The starting design is a nanobody that sets all three of its binding loops (CDRs) against a mostly helical patch of its target, a TfoX/Sxy family protein from Paenibacillus sp. All structures and binding effects here are computed, not measured in a laboratory.

Target sequence: MIGANGKRIRNMGDVGARWLASVGITTLEELAAVGSVEAYWRIREKHDGVNIVALYAMEGALLDMHWNELPPEVKDALHEQVGYRPKTKRTKVGSRPDGTSRM

Starting design: QVQLQESGGGLVQAGGSLRLSCAASGSIFRFRAVGWYRQAPGKEREQVAGILSPVYTKYADSVKGRFTISRDNDTVYLQMNSLKPEDTAVYYCAAEDLHTPRGSGGYDYWGQGTQVTVSS

Predicted complex (target, then binder):
Amino acid sequence: MIGANGKRIRNMGDVGARWLASVGITTLEELAAVGSVEAYWRIREKHDGVNIVALYAMEGALLDMHWNELPPEVKDALHEQVGYRPKTKRTKVGSRPDGTSRM
Amino acid sequence: QVQLQESGGGLVQAGGSLRLSCAASGSIFRFRAVGWYRQAPGKEREQVAGILSPVYTKYADSVKGRFTISRDNDTVYLQMNSLKPEDTAVYYCAAEDLHTPRGSGGYDYWGQGTQVTVSS
């Protein structure tokens, strides 16, 4: 699925585009208004198989860079906001800071 | 059409604080990045801070720890603490259109500037 002006949201394939559309996000402007972290929570509430790479992809789209080129400080900030702990222990993508999320 | 407007400048004693705001006029417009620049008389304009997303900010070394950039919907702020006489300059906000490819050569929109004067 392509954004409203015919432009693809960078880093998002067909599946990612469907995930975003299911929560009302079809343009880069709409993604920017919601933000990558909130969009990530919304799509995880509706879909199985949404992993941390989806969060990187959305932040990368907002920054206009490939998801695997995110600066380490950006990844660290994203991980803190969603409660993710890479590499040493599996951390559930946990409760949102306000305690509303179950995963 | 987008126009940027700075506010919050003025005269302040060394050690004091000011908060600058940058607001857009016209149609609702989502910026990818907003930066603050400053230019003192006889000097080149320099970027002092930028916010590229809620989680990604950058600062010039000369202002790190003293200045904080933040955003609220379509308004961007520059909190300036521990001001020094060398911070005296005209401060400009500038914004990158969300659809401008990164690396295409800088910011698309510029404000008129606001004077900040720090007396010793």
């Amino acid at each position: 699925m392509i954004g409203a002006n015919g432009k693809r949201i960078r880093n998002m394939g067909d599946v990612g585009a469907r995930w975003l559309a299911s929560v009302g996000i079809t343009t880069l402007e709409e993604l920017a208004a919601v933000g990558s972290v909130e969009a990530y929570w919304r799509i995880r509430e509706k879909h199985d198989g949404v992993n941390i790479v989806a969060l990187y992809a959305m932040e990368g789209a907002l920054l206009d860079m490939h998801w695997n080129e995110l600066p380490p400080e950006v990844k660290d900030a994203l991980h803190e906001q969603v409660g993710y702990r890479p590499k040493t222990k599996r951390t559930k993508v946990g409760s949102r800071p306000d305690g509303t999320s179950r995963m | 059409q987008v126009q940027l407007q700075e506010s919050g400048g003025g005269l302040v004693q060394a050690g004091g604080s000011l908060r600058l705001s940058c607001a857009a006029s016209g149609s609702i417009f989502r910026f990818r990045a907003v930066g603050w620049y400053r230019q003192a008389p006889g000097k080149e304009r320099e970027q002092v801070a930028g916010i590229l997303s809620p989680v990604y900010t950058k600062y010039a070394d000369s202002v790190k720890g003293r200045f904080t950039i933040s955003r609220d919907n379509d308004t961007v702020y520059l909190q300036m603490n521990s001001l020094k006489p060398e911070d005296t300059a005209v401060y400009y906000c500038a914004a990158e259109d969300l659809h401008t490819p990164r690396g295409s050569g800088g910011y698309d929109y510029w404000g008129q500037g606001t004077q900040v004067t720090v007396s010793s």

Residues are numbered sequentially along each chain, not by an antibody scheme. In the binder's CDR1, R32 hydrogen-bonds to the backbone of target L62. In CDR2, S53 hydrogen-bonds to target E59, while V55 and Y56 lie along the target helix bearing V74, A77 and L78. In CDR3, L98 and H99 cover target L28 and E29, and R102 meets the target loop at D64.

Each step alters the binder, working from the best design so far. Swaps are discarded unless described as kept.

## Step 1: CDR2 and CDR3

S53 hydrogen-bonds to target E59, Y56 rests on target L63, P71, E73 and V74, and R102 holds target D64. What would you expect from S53D, Y56F and R102Q together?

Prediction: Expect weaker binding. No reliable pose emerges. Aspartate may repel target E59, though the lost hydroxyl at 56 or charge at 102 could also matter.

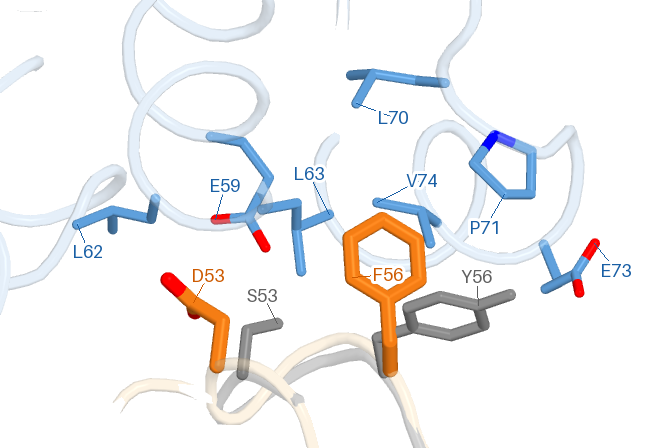
Y56F and S53D, overlaid on the earlier pose near target E59, L63 and V74, with old side chains gray, new ones orange and target residues blue. In every panel, a dashed line is a polar contact in that particular model; the discussion ignores those that don't recur across predictions.

## Step 2: Positions 98 and 99

L98 contacts target L28, E29 and A32, while H99 shares the first two and hydrogen-bonds to E29. How would L98I with H99R change the interaction?

Prediction: It would likely weaken it. The binder's placement becomes uncertain. Both swaps change side-chain shape, which may spoil the fit around target L28.

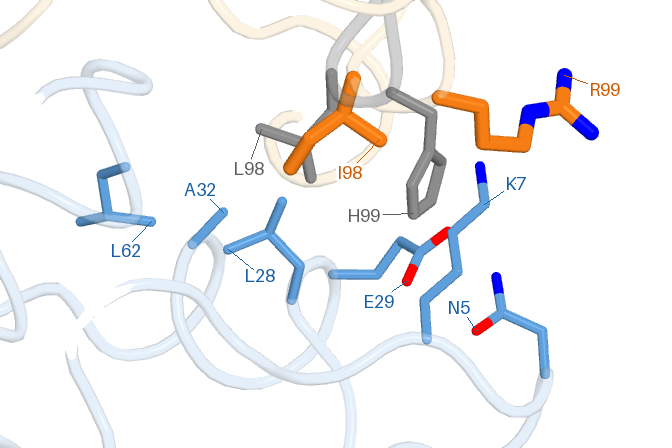
L98I and H99R, overlaid on the earlier pose near target L28, E29 and A32.

## Step 3: Position 99

H99 lies against target L28 and hydrogen-bonds to target E29. Does H99W disrupt the association?

Prediction: Yes, the modelled association weakens. No clear pose remains. Tryptophan is also aromatic, but may be too large to reproduce histidine's hydrogen bond.

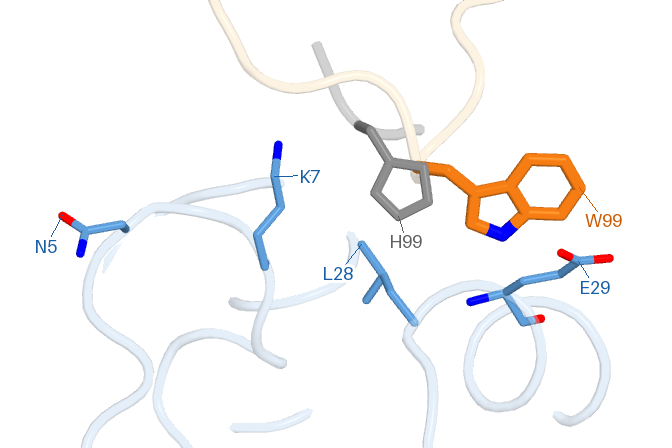
H99W beside target L28 and E29.

## Step 4: Positions 53, 55 and 101

S53 bonds to target E59, V55 sits on target A77 and L78, and P101 grazes target D64. What would you expect from S53Y, V55I and P101N?

Prediction: Expect weaker binding. The new contacts are unresolved. Larger side chains may crowd CDR2, and losing proline may loosen CDR3.

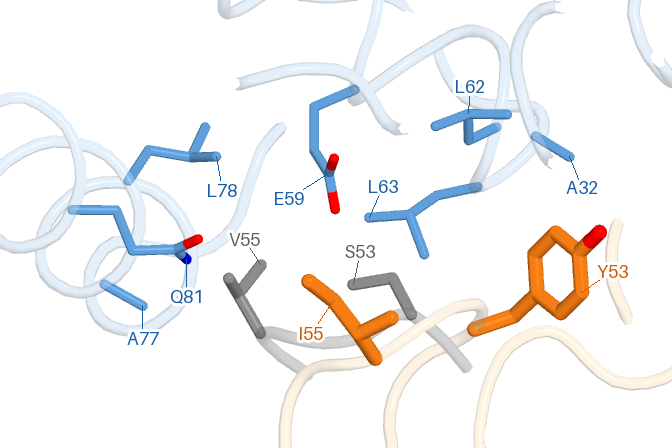
S53Y and V55I near target E59, A77 and L78.

## Step 5: Positions 99 and 100

H99 engages target L28 and E29, while T100 only brushes target D64. How would H99R with T100S change the interaction?

Prediction: It is expected to weaken it. The binder has no well-defined position. Arginine could in principle pair with glutamate, but every replacement of H99 so far accompanies a loss, suggesting that histidine's fit matters more than added charge.

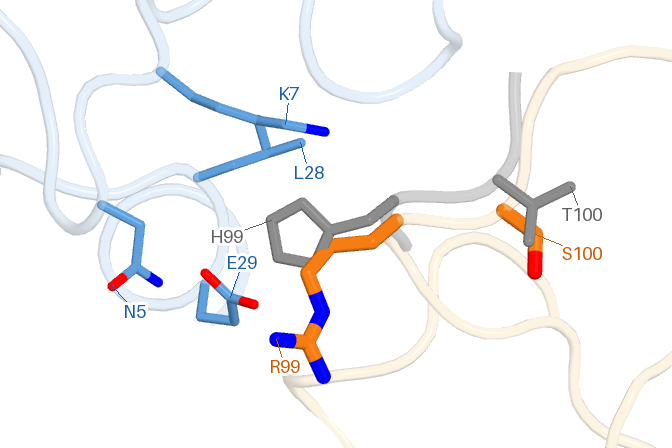
H99R and T100S, with target L28 and E29.

## Step 6: All three loops

R32 bonds to the backbone of target L62 and touches target L63 and D64. Y56 covers the patch around target V74, and T100 skims target D64. Do R32K, Y56T and T100S disrupt the association?

Prediction: Yes, the computed association is weaker. No trustworthy pose results. Lysine may miss arginine's backbone bond, and threonine probably covers less surface than tyrosine.

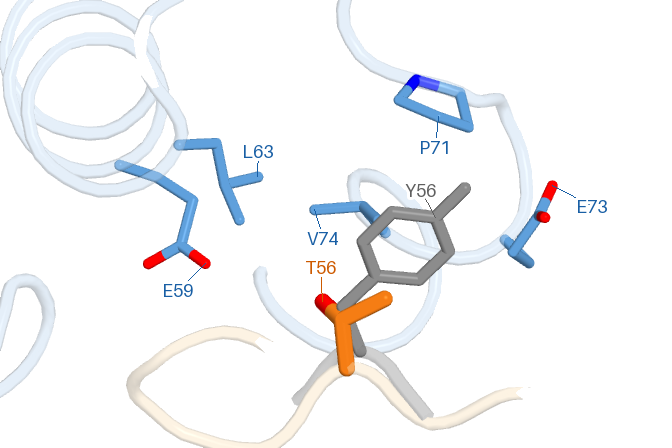
Y56T, overlaid on the earlier pose near target L63, P71, E73 and V74.

## Step 7: Position 100

T100 makes only glancing contact with target D64. What would you expect if T100K were applied?

Prediction: Expect stronger binding, and T100K is kept. Lysine also just grazes target D64, so direct contacts do not explain the gain. Longer-range attraction to this acidic surface is one possibility.

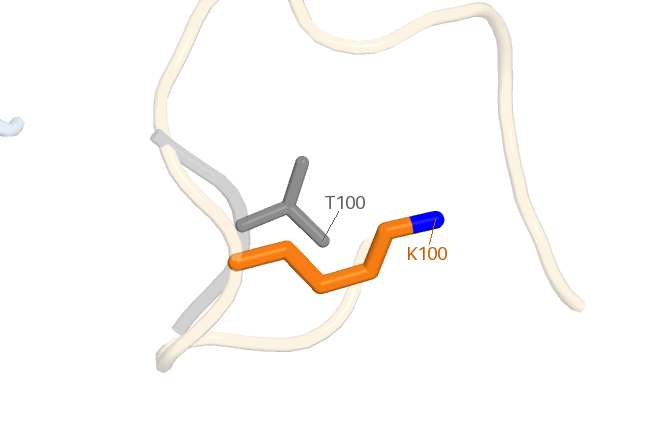
T100K, with no target residue close enough to be drawn.

## Step 8: Position 30

R30 in CDR1 lightly touches target E29. How would R30I change the interaction?

Prediction: It likely wouldn't change it much, and the swap is not kept. Isoleucine makes no lasting target contact, and the arginine it replaces apparently contributes little in this pose.

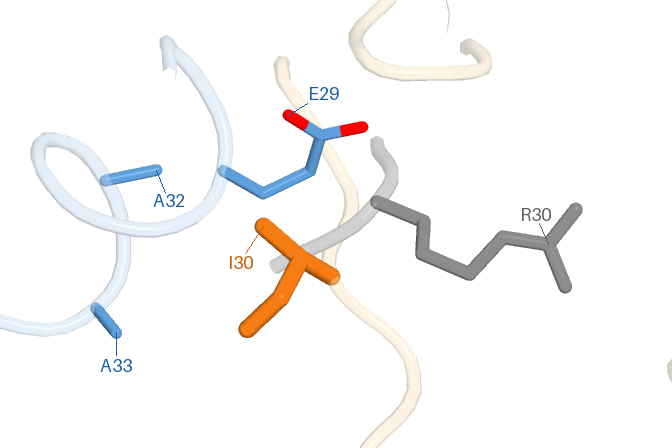
R30I near target E29, A32 and A33.

## Step 9: CDR1 and CDR2

Binder F29 rests on target A32 and A33, S53 bonds to target E59, and Y56 covers the patch around target V74. Do F29W, S53R and Y56W disrupt the association?

Prediction: Yes, the predicted association is far weaker. The binder cannot be placed reliably. All three swaps enlarge residues already in contact, so crowding may outweigh any attraction between arginine and target E59.

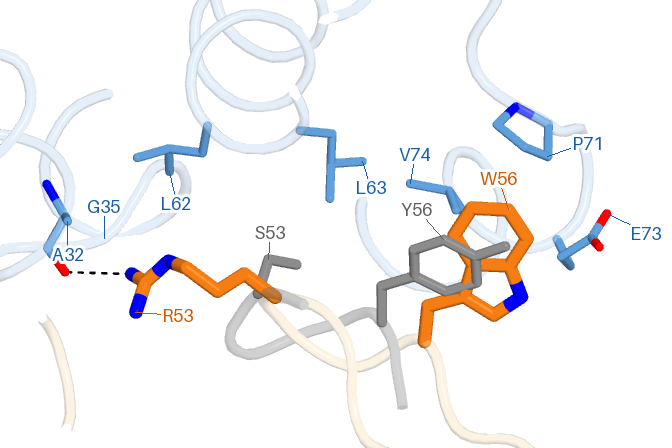
Y56W and S53R near target L62, L63, P71 and V74.

## Step 10: Positions 101 and 102

P101 brushes target D64, while R102 lies against that aspartate and hydrogen-bonds to it through its own backbone. What would you expect from P101S with R102Y?

Prediction: Expect much weaker binding. The pose is uncertain. Tyrosine removes a positive charge beside target D64, and serine may relax the loop shape that presents the backbone bond.

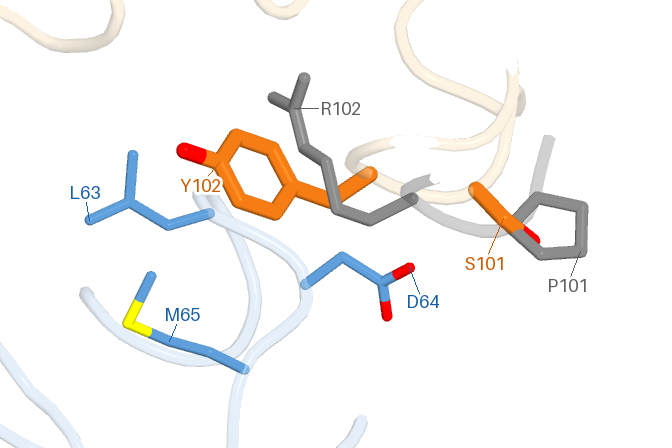
R102Y and P101S near target L63, D64 and M65.

## Step 11: Positions 32, 53 and 98

R32 contacts target L63 and D64, S53 bonds to target E59, and L98 contacts target L28 and E29. How would R32L, S53L and L98N change the interaction?

Prediction: It would be expected to weaken it greatly. No convincing arrangement appears. Two polar groups beside target acids become hydrocarbon, while a leucine beside target L28 becomes polar. Any of these mismatches could be responsible.

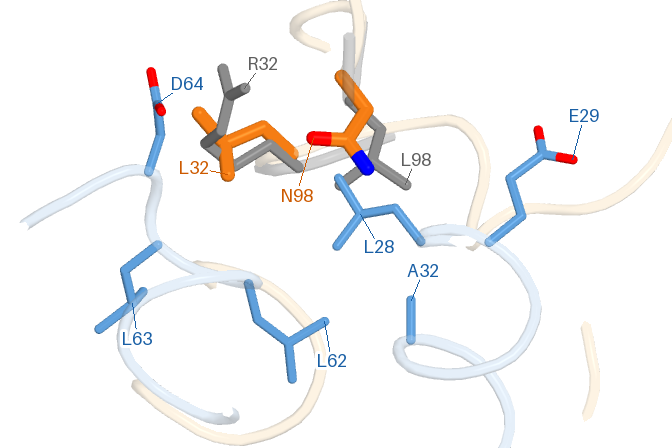
L98N and R32L, overlaid on the earlier pose near target L28, E29, L63 and D64.

## Step 12: Positions 28 and 30

In CDR1, I28 has no persistent target contact, and R30 grazes target E29. Do I28G and R30I disrupt the association?

Prediction: No, association is predicted to improve, and both swaps are kept. The pose shifts: I30 now rests on target E29, S53 on target L63 and V74, and P54 on target E59. Y56 leaves target L63 and P71, and L98 leaves target E29. Since R30I alone changes little, glycine seems necessary for the gain, perhaps by letting CDR1 bend differently.

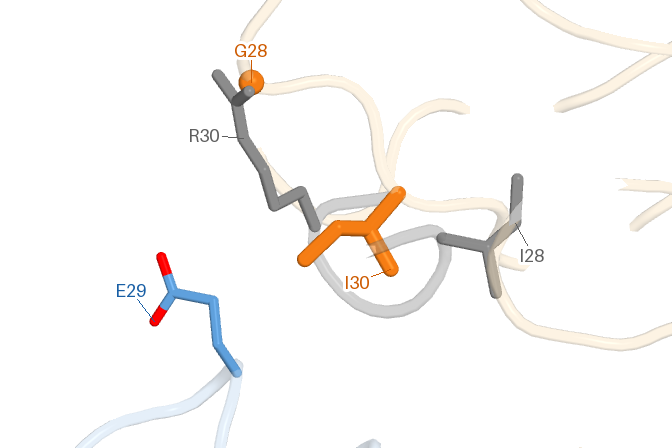
R30I and I28G, with target E29.

## Step 13: Position 55

V55 nestles against target A77, L78 and Q81. What would you expect from V55N?

Prediction: Expect far weaker binding. No dependable pose remains. Asparagine is close to valine in size but polar, which suggests that this helix face favors a hydrophobic partner.

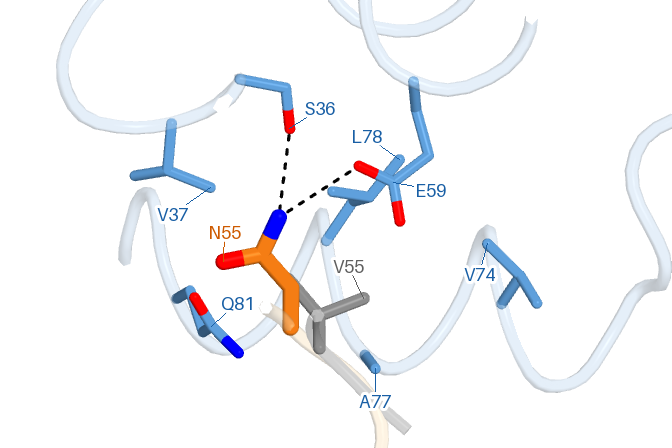
V55N near target V37, A77, L78 and Q81.

## Step 14: Positions 54, 55 and 102

P54 touches target E59, and V55 touches target A77, L78 and Q81. R102 hydrogen-bonds with target L63 and D64 and contacts target M65. How would P54D, V55K and R102V change the interaction?

Prediction: It would sharply weaken the modelled interaction. The binder's placement is unresolved. Plausible causes include an acid beside target E59, a charge against target L78, and the loss of arginine's reach.

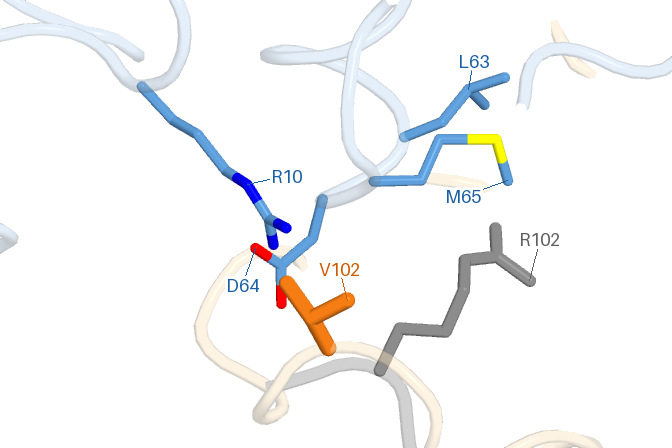
R102V, overlaid on the earlier pose near target L63, D64 and M65.

## Step 15: Positions 53 and 54

S53 bonds to target E59 and touches target L63 and V74, while P54 leans on the same glutamate. Do S53D and P54A disrupt the association?

Prediction: Yes, severe disruption is predicted. No clear pose forms. As in step 1, aspartate replaces a hydrogen-bond donor with a negative charge facing target E59, a likely penalty, although P54A may contribute.

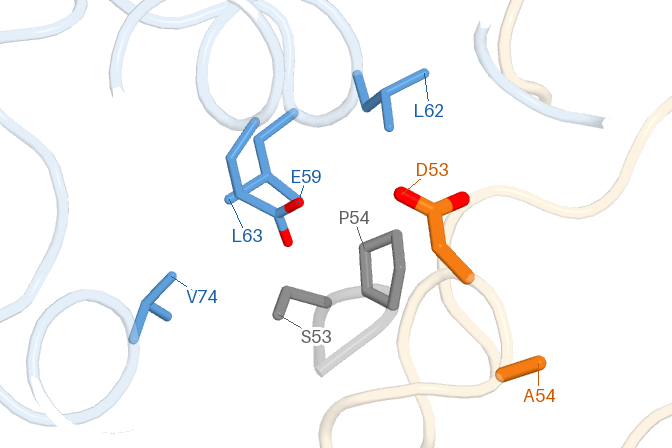
S53D and P54A, overlaid on the earlier pose near target E59, L63 and V74.

## Step 16: Positions 55 and 98

V55 meets target A77, L78 and Q81, and L98 meets target L28. What would you expect from V55Y with L98N?

Prediction: Expect much weaker binding. The new contacts cannot be assigned. Tyrosine may overfill valine's space, and asparagine is probably a poor partner for the target leucine.

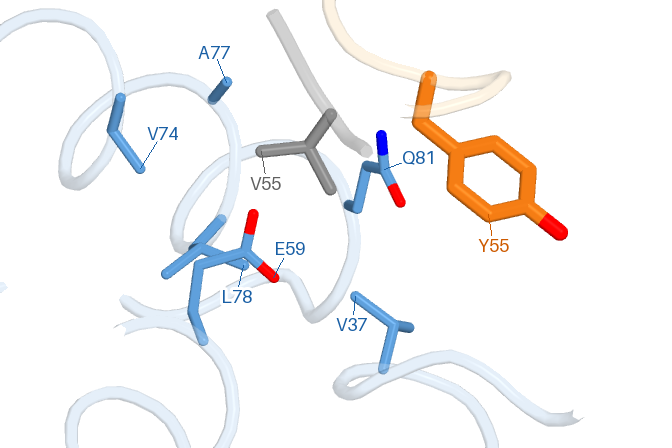
V55Y, overlaid on the earlier pose near target A77, L78 and Q81.

## Step 17: Positions 30, 54 and 100

I30 rests on target E29, P54 rests on target E59, and K100 skims target D64. How would I30H, P54H and K100R change the interaction?

Prediction: It is expected to strengthen it, and all three swaps are kept. H30 stays on target E29, H54 hydrogen-bonds to the backbone of target A32 and touches target G35, and R100 has no stable contact. Elsewhere, R32 regains its bond to target L62, binder L52 meets target L63, S53 trades target L63 and V74 for L62, and V55 loses its packing against target Q81. The added hydrogen bonds may help, but no single swap can be credited.

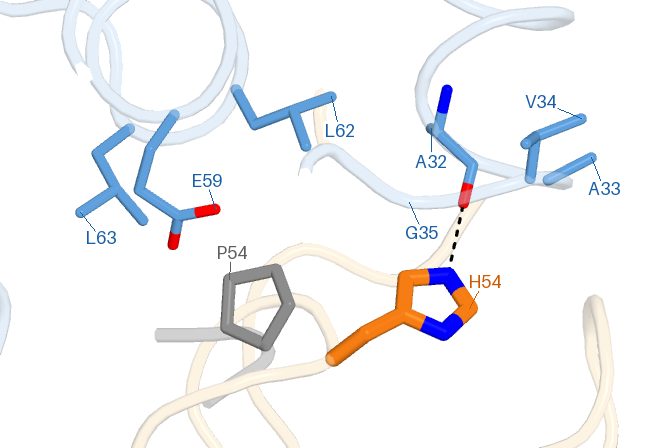
P54H near target A32, G35 and E59.

## Step 18: Positions 54 and 100

H54 bonds to the backbone of target A32 and touches target G35, while R100 lacks a consistent partner. Do H54N and R100K disrupt the association?

Prediction: No, the computed association strengthens, and both swaps are kept. N54 only brushes target G35 and Q81, and K100 grazes target D64. Y56 gains target A77, while L52 loses target L63 and L98 loses target E29. These contacts do not explain the gain, though the bond from H54 appears dispensable.

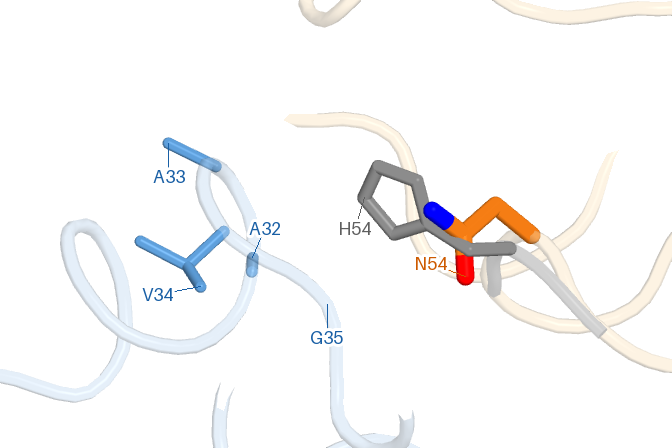
H54N near target A32, A33, V34 and G35.

## Step 19: Position 56

Y56 lies across target E73, V74 and A77. What would you expect from Y56D?

Prediction: Expect far weaker binding. No reliable pose is found. Aspartate probably leaves the nonpolar surface uncovered and repels target E73.

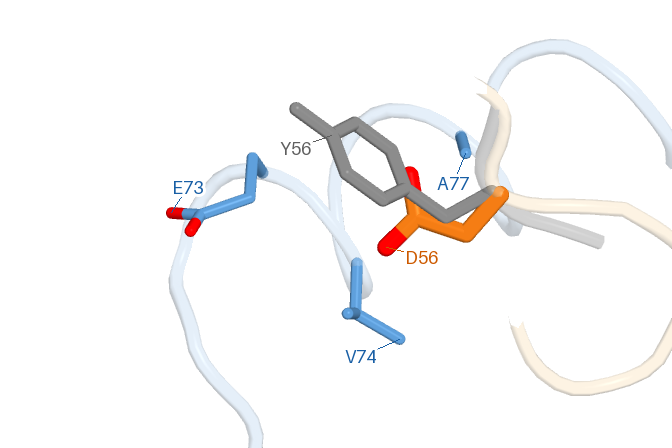
Y56D, overlaid on the earlier pose near target E73, V74 and A77.

## What the predictions favor

The best design overall comes from step 18 and differs from the start by I28G, R30H, P54N and T100K. It is predicted to bind far better than the starting design, with moderate confidence in its interface.

Final design: QVQLQESGGGLVQAGGSLRLSCAASGSGFHFRAVGWYRQAPGKEREQVAGILSNVYTKYADSVKGRFTISRDNDTVYLQMNSLKPEDTAVYYCAAEDLHKPRGSGGYDYWGQGTQVTVSS

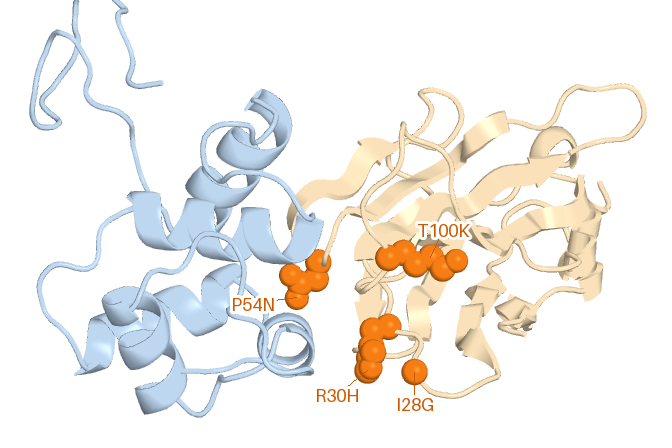
The whole final complex, with the target pale blue, the binder pale orange and side chains that differ from the start as orange spheres.

The predictions favor a binder that covers the target's nonpolar helix surfaces and offers hydrogen bonds to the acids among them. In CDR2, that means a small donor such as serine at 53 for target E59, a compact hydrophobic residue at 55 for target A77 and L78, and tyrosine at 56 over target V74. In CDR3, they favor leucine at 98 for target L28, A32 and L62, and histidine at 99 for target E29. Binder arginines at 32 and 102 bond to the target backbone at L62 and L63. Single swaps support the preferences at 55, 56 and 99, while the rest are inferred from combined swaps.

The predicted gains come from around this core: lysine at binder position 100 and, in combinations, glycine at 28, histidine at 30 and asparagine at 54. The predictions argue against acidic side chains facing target E59 or E73, polar replacements at binder positions 55 and 98, and extra bulk at 53, 55 or 99.